The target is an ABM domain-containing protein from Sphingobacteriaceae, possibly one domain of a longer chain. Its site combines hydrophobic residues from helices and strands with a polar, partly acidic stretch where a helix runs into a loop.

Target sequence: MKTVKVTYTVQPSFVEQNKVNVATFINDLKKLNNPNLRYGAFLKEDGKTFVHISSFKNEDVQKVLFELPSFIEFQKQRDNSGLELEPQIETLDHIATTAPTLD

The binder is a nanobody, starting from: QVQLVESGGGSVQPGESLRLSCQASGRISDLNSVAWYRQAPGKQRELVARIFGSGVTKYGDSAWGRFTISRDNTRNTVYLQMTSLNVEDTAVYYCNGRKGVPGEFDEYDDYWGRGTQVTVSS

A model of the two together, with the target as the first chain:
């Protein structure tokens, strides 16, 4: 199991569109209903810094996300938008969770 | 893939202006952003200005109110208009293009030109 945290800051004028784009690909992930993939997106108190936390059983499950058209479109729009801070990626080792672990 | 070629550098006196051009061999609109960086002798390369696909611009501290970045998609060219030049602006100026790598978490390909020399001396 691999957990990834991505943090990035968008221009204030792009915040609402980014929320829409995030909701879109997460809804598509919900439709896939893949038990080996978890995804959450969060907004910091500054109202413009997004934190995405995702967990994958393996690299094959990660490819499901990367090949999702709505996720690709989200990345394209975000990267074109004029980011205040570029995405920072952290790979996290799992210690414990109250939810069932990814098998 | 994309090749970037800088031009417009040269020697000028303090207070004068220069316009740098960065021409792309491919479609400049396929890049997420294009930027100008500079490197003076003995110093690290630093951001001067960046323009995104949306048209949003960012400027480094060194450009403070004196430099303007712009993009012309029909000519596949990004410009840096530099005014009120001073000796501290002497550097090699590099064009950078950035494009996201498909199939990766937020990895980018960077394309760099070979640079153009700007020299400001009295």
């Amino acid at each position: 199991m691999k957990t990834v945290k991505v943090t990035y800051t968008v221009q204030p004028s792009f915040v609402e569109q980014n929320k829409v784009n995030v909701a879109t690909f997460i809804n598509d992930l919900k439709k896939l209903n893949n038990p080996n993939l978890r995804y959450g997106a969060f907004l910091k108190e500054d109202g413009k810094t997004f934190v995405h936390i995702s967990s994958f059983k393996n690299e094959d499950v990660q490819k499901v996300l990367f090949e999702l058209p709505s996720f690709i479109e989200f990345q394209k729009q975000r990267d074109n938008s004029g980011l205040e801070l570029e995405p920072q990626i952290e790979t996290l080792d799992h210690i414990a969770t109250t939810a069932p672990t990814l098998d | 893939q994309v090749q970037l070629v800088e031009s417009g550098g040269g020697s000028v006196q303090p207070g004068e202006s220069l316009r740098l051009s960065c021409q792309a061999s491919g479609r400049i609109s396929d890049l997420n952003s294009v930027a100008w960086y500079r490197q003076a002798p003995g110093k690290q390369r630093e951001l001067v200005a960046r323009i995104f696909g949306s048209g949003v611009t960012k400027y480094g501290d060194s450009a403070w109110g004196r430099f303007t970045i712009s993009r012309d998609n029909t000519r596949n060219t990004v410009y840096l208009q530099m005014t009120s030049l001073n000796v501290e602006d002497t550097a090699v100026y590099y064009c950078n293009g950035r494009k996201g790598v498909p199939g990766e978490f937020d990895e980018y390909d960077d394309y760099w030109g070979r640079g153009t020399q700007v020299t400001v001396s009295s």

Numbering runs sequentially along each chain, without an antibody scheme. All structures and effects here are computed, and none is measured by experiment. Each mutant is made from the running best, initially the starting design. Swaps always refer to the binder.

## Mutant 1: V56T, D106Y

Val56 in CDR2 rests against target Gln11 and Gly82. Asp106 in CDR3 hydrogen-bonds to target Gln75, pairs with Arg78 and touches Pro87 and Ile89. If both swaps were made, binding would probably be severely compromised. No reliable complex emerges, so neither swap can be singled out.

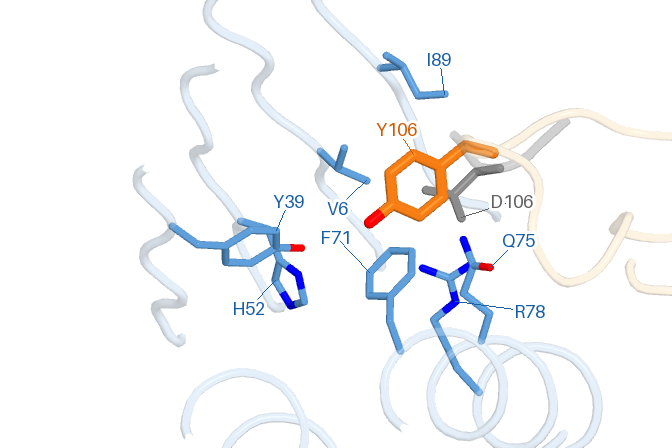
D106Y near target Gln75, Arg78 and Ile89, with the old side chain gray, the new one orange and target residues blue. In every panel, a dashed line is a polar contact in that particular model; the text counts only contacts that most of the models share.

## Mutant 2: N32H, V56H

Asn32 in CDR1 touches target Asp79 and hydrogen-bonds to Asn80, while Val56 meets Gln11 and Gly82. With both histidines introduced, predicted affinity falls steeply. The binder finds no convincing placement, perhaps because rings fit poorly where smaller side chains sat.

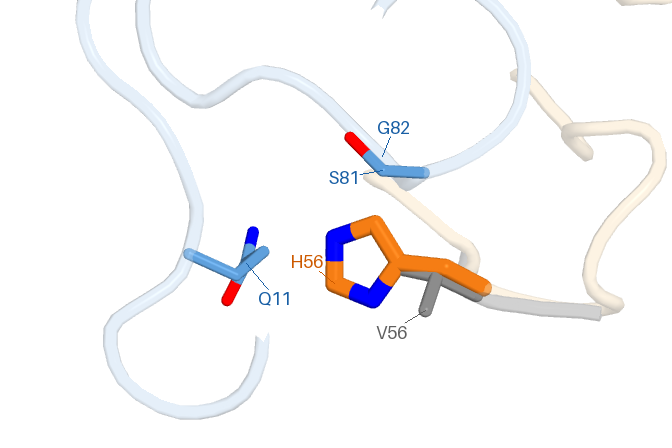
V56H laid onto the earlier design's pose, beside target Gln11, Ser81 and Gly82.

## Mutant 3: G100R, E107R

Neither Gly100 nor Glu107, both in CDR3, has a lasting target contact. Probably, these swaps leave the binder binding more tightly, and both are carried forward.

Arg100 lies against target Gln75 and forms a salt bridge with Asp79, despite nearby Arg78. Arg107 stays clear. Binder Glu104 gains a backbone hydrogen bond to Gln75, and Phe105 reaches target Val6 and Phe71. Binder Asp106 loses its bonds to Gln75 and Arg78, and Lys58 its bond to Glu84. The new salt bridge and fuller hydrophobic packing plausibly outweigh these losses, though the swaps are not tested separately.

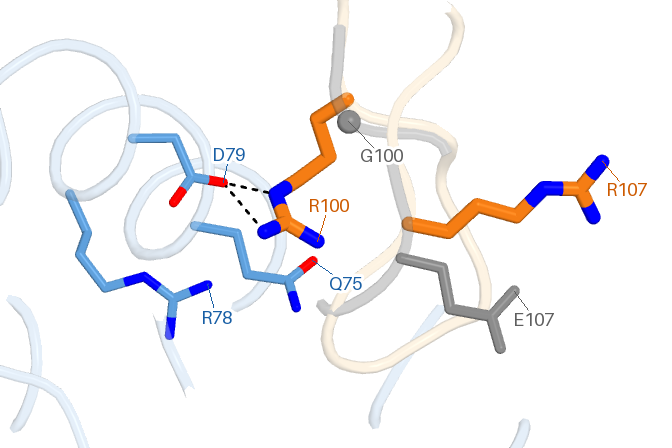
G100R and E107R, with target Gln75, Arg78 and Asp79.

## Mutant 4: N32Y, Y108F

Asn32 bonds to target Asn80, and Tyr108 in CDR3 leans on and hydrogen-bonds to Asp79. The predicted verdict is greatly reduced binding. No dependable structure results. Phenylalanine lacks the hydroxyl that suits a carboxylate, but the added bulk at position 32 may matter as much.

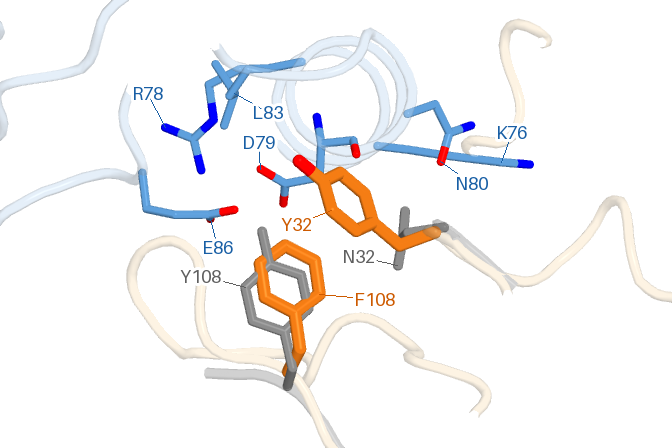
N32Y and Y108F laid onto the earlier design's pose, near target Asp79, Asn80 and Glu86.

## Mutant 5: S33T, G53A

Ser33 in CDR1 has no regular target contact, and Gly53 in CDR2 only grazes target Asn80. In this binder, the pair is predicted to boost binding, and both join the running best. Ala53 now sits against Asn80, and binder Phe52 gains contact with target Leu83. The alanine methyl may fill a small gap, although Thr33, still away from the target, could help indirectly.

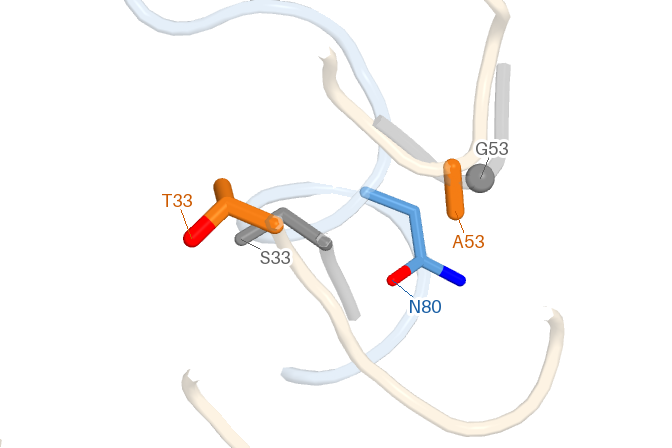
G53A and S33T, with target Asn80.

## Mutant 6: N32Y, A53P, Y108R

Asn32 and Ala53 meet target Asn80, and Tyr108 bonds to Asp79. The binder with these swaps is predicted to underperform the running best by a wide margin.

Tyr32 trades its Asn80 bond for one to target Glu86, while Pro53 still touches Asn80. Arg108 bridges Asp79 and Glu86 but approaches Arg78, with which binder Asp106 pairs again. Binder Phe52 loses Leu83, Phe105 loses Phe71, and Glu104 loses its Gln75 bond. New salt bridges apparently cannot repay the disturbed fit.

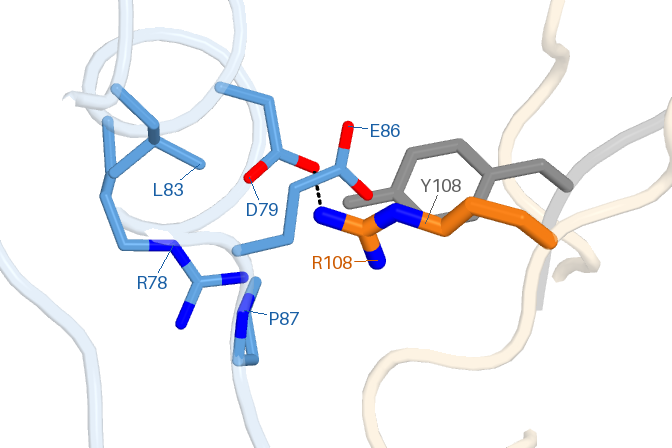
Y108R among target Arg78, Asp79, Glu86 and Pro87.

## Mutant 7: A53Y, R98W, R100S

Ala53 touches target Asn80, while Arg98 and Arg100 in CDR3 form salt bridges with Glu86 and Asp79 respectively. If these swaps were made, binding would probably be badly compromised. The complex cannot be modelled reliably. Removing positive charges from an acidic patch is a likely cause, as is crowding by Tyr53.

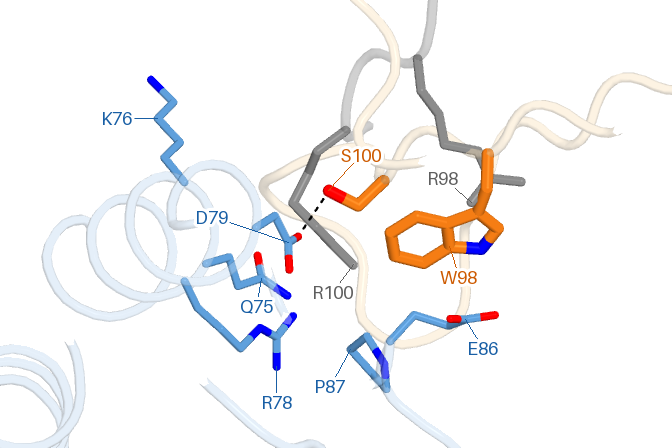
R100S and R98W, near target Gln75, Asp79 and Glu86.

## Mutant 8: G103K, F105I

In CDR3, Gly103 brushes target Phe66, and Phe105 nestles among Val4, Val6, Phe56, Leu65, Phe66, Phe71 and Ile89. With both swaps introduced, computed affinity drops sharply. No trustworthy pose remains. Isoleucine may underfill this hydrophobic pocket, and lysine may disturb the loop beside it.

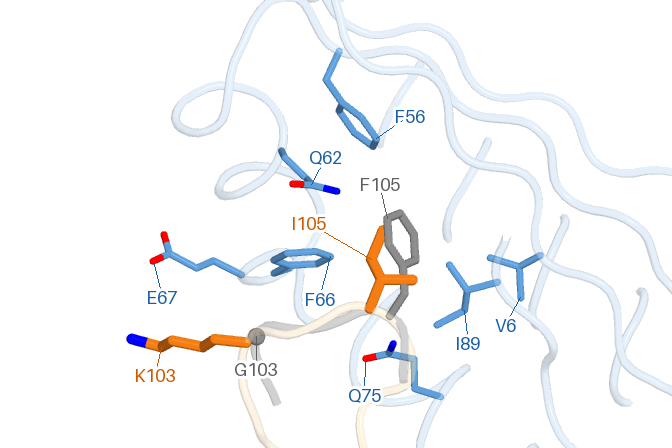
F105I and G103K, near target Val6, Phe56, Phe66 and Ile89.

## Mutant 9: N32T, E104T

Asn32 contacts target Asp79 and Asn80, and Glu104 bonds to Gln75 through the backbone. Probably, these swaps leave the binder binding less tightly. Thr104 keeps the backbone bond. Thr32 still touches Asp79 but loses the Asn80 bond, and binder Ser54 loses its bond to target Ser81. Although binder Asp106 regains Arg78, the thinner hydrogen bonding around Asn80 seems to count for more.

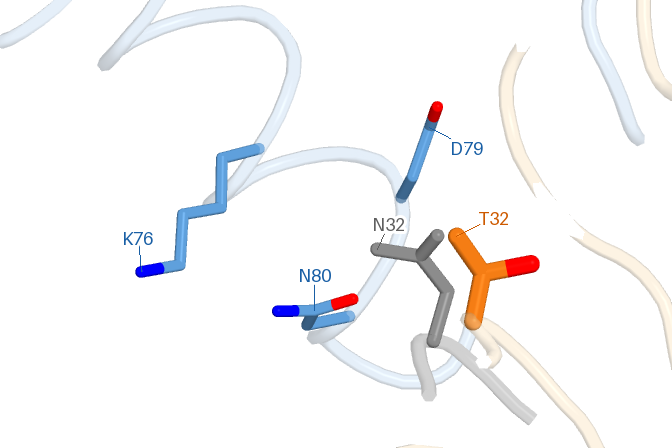
N32T beside target Lys76, Asp79 and Asn80.

## Mutant 10: G103S, Y108T

Gly103 skims target Phe66, and Tyr108 holds Asp79. The computed verdict is much reduced binding. Ser103 stays at the fringe, Thr108 loses contact, and binder Phe105 slips from target Phe71 and Ile89. Threonine seems too short to deliver its hydroxyl to Asp79, and either swap might shift the loop.

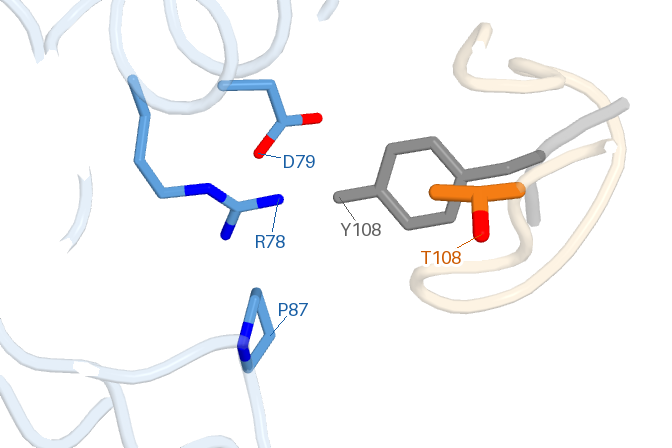
Y108T, with target Arg78, Asp79 and Pro87.

## Mutant 11: L31I, N32T

Leu31 in CDR1 makes no persistent target contact, whereas Asn32 meets target Asp79 and Asn80. In this binder, the swaps are expected to reduce binding. Ile31 remains clear, binder Phe52 loses target Leu83, and Thr32 again lacks the Asn80 bond. The repeat with a different partner suggests that asparagine's amide matters here.

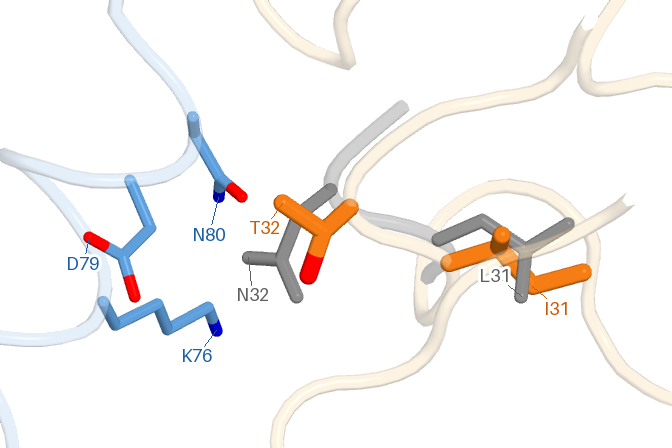
N32T and L31I, with target Lys76, Asp79 and Asn80.

## Mutant 12: G103A, D106Y

Gly103 lies at the edge of target Phe66, and Asp106 touches Ile89. The binder with these swaps is predicted to underperform the running best.

Ala103 adds little. Tyr106 meets target Asp79, Glu86 and Pro87, bonding to Glu86, and binder Phe105 gains backbone bonds to Gln75 and Arg78. However, Phe105 loses Phe71, and binder Asn32 and Phe52 part from Asp79 and Leu83 respectively. The ring may be accommodated at its neighbours' expense.

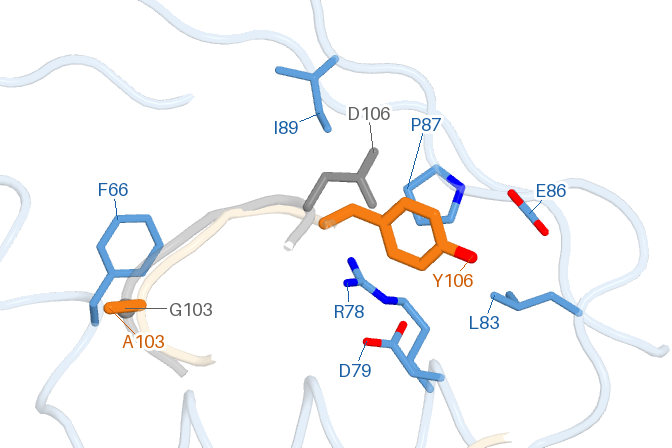
D106Y and G103A, with target Phe66, Asp79, Glu86 and Pro87.

## Mutant 13: N32W, S54Y

Asn32 bonds to target Asn80. Ser54 in CDR2 lies against Ser81 and hydrogen-bonds to the backbone of Asn80 and Ser81. If both swaps were made, binding would probably be heavily compromised. No credible arrangement is found, and large rings plausibly obstruct the close approach these bonds need.

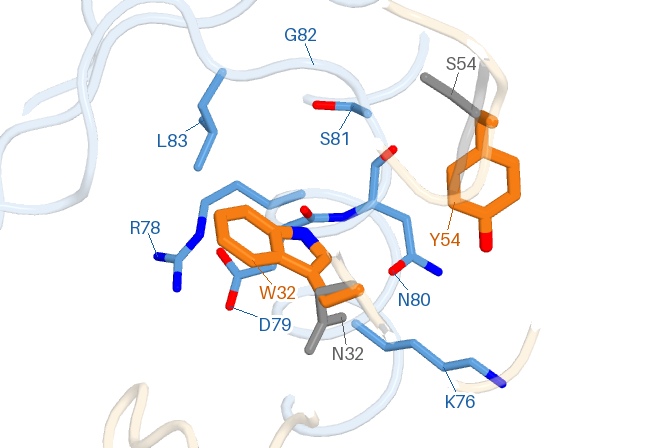
S54Y and N32W laid onto the earlier design's pose, near target Asp79, Asn80 and Ser81.

## Mutant 14: V56R, E104D, F105I

Val56 touches target Gln11 and Gly82, Glu104 bonds to Gln75, and Phe105 fills the hydrophobic pocket. With these swaps introduced, predicted affinity plunges. The binder's position becomes uncertain. Suspicion returns to the missing aromatic ring, although every Val56 replacement so far also accompanies a large loss.

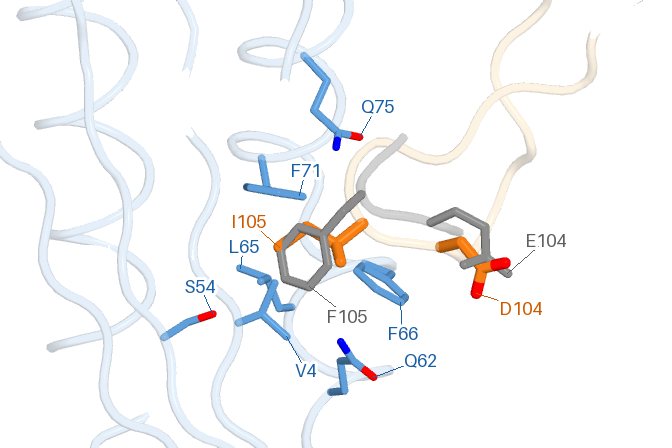
F105I and E104D, near target Val4, Leu65, Phe66, Phe71 and Gln75.

## Mutant 15: S54D, Y108R

Ser54 bonds to the target backbone at Asn80 and Ser81, and Tyr108 to Asp79. Probably, these swaps leave the binder binding far less tightly. No firm model emerges. Aspartate cannot donate a hydrogen bond as serine's hydroxyl does, and Arg108 may be repelled by target Arg78.

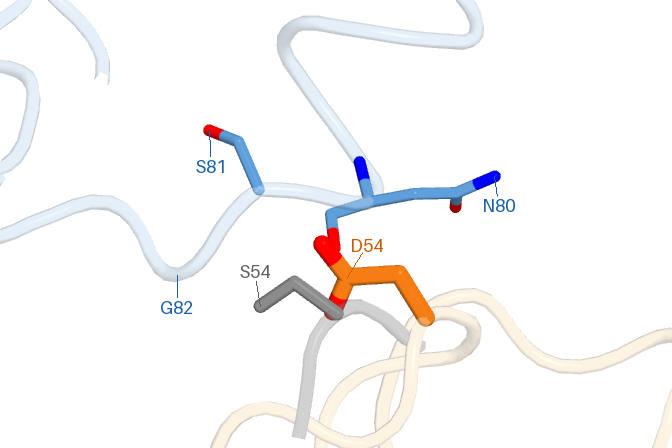
S54D beside target Asn80, Ser81 and Gly82.

## Mutant 16: I28L, K99E, E104D

Ile28 in CDR1 and Lys99 in CDR3 have no stable target contacts, and Glu104 makes its backbone bond to target Gln75. The predicted verdict is improved binding, and all three swaps are carried forward.

Leu28 and Glu99 stay off the target, Asp104 keeps the bond, and binder Pro102 newly touches target Ile72. The contacts explain little, though the loop may settle more favorably. E104D alone now seems an unlikely cause of mutant 14's loss.

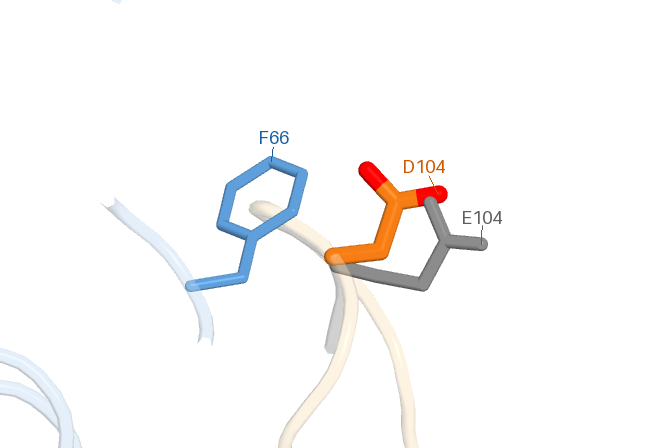
E104D, with target Phe66.

## Mutant 17: D106E, Y108H

Asp106 touches target Ile89, and Tyr108 bonds to Asp79. In this binder, the pair does not appreciably alter predicted binding, so the running best stays.

Glu106 pairs with target Arg78 and touches Pro87 and Ile89, but nears the like charges of Asp79 and Glu86. His108 only grazes Asp79, while binder Phe105 gains a backbone bond to Gln75. Gains and losses appear to cancel.

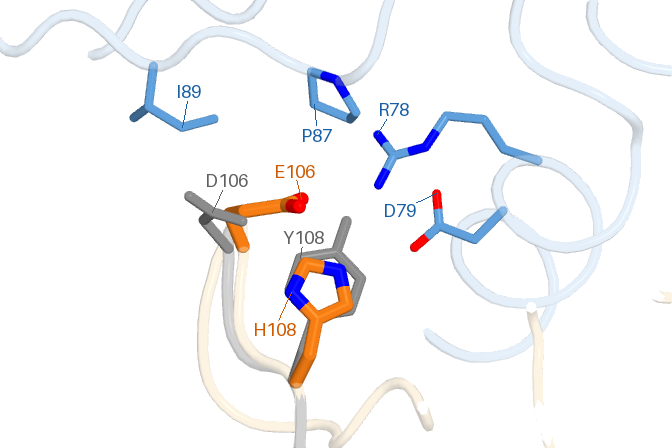
D106E and Y108H, with target Arg78, Asp79, Pro87 and Ile89.

## What the target asks of a binder

The best design overall is mutant 16, carrying I28L, S33T, G53A, K99E, G100R, E104D and E107R. Its interface is confidently modelled, and its predicted binding far exceeds that of the starting design.

Final sequence: QVQLVESGGGSVQPGESLRLSCQASGRLSDLNTVAWYRQAPGKQRELVARIFASGVTKYGDSAWGRFTISRDNTRNTVYLQMTSLNVEDTAVYYCNGRERVPGDFDRYDDYWGRGTQVTVSS

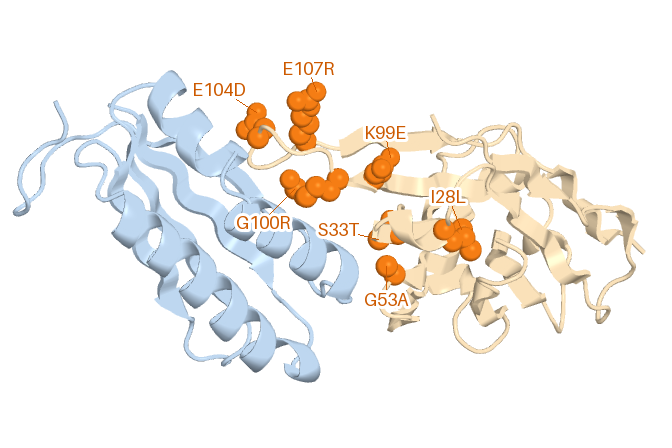
The final complex, with the target pale blue, the binder pale orange and side chains that differ from the start as orange spheres.

The predictions favor an aromatic anchor, binder Phe105, in the pocket lined by target Val4, Val6, Phe56, Leu65, Phe66, Phe71 and Ile89. For the acidic patch, they favor binder Arg98 facing Glu86, with Arg100 and Tyr108 facing Asp79. Along the target stretch from Asn80 to Glu84, they favor a close fit: an amide at binder position 32, small side chains at 53 and 54, and Val56, with Phe52 supplying packing and Lys58 bonding to the backbone. Position 104 bonds through its backbone and accepts a shorter side chain.

They disfavor bulky rings at 32, 53, 54 and 56, isoleucine at 105, replacements for Gly103, and new polar contacts won by loosening existing packing. Since every mutant combines swaps, each of these preferences remains an inference.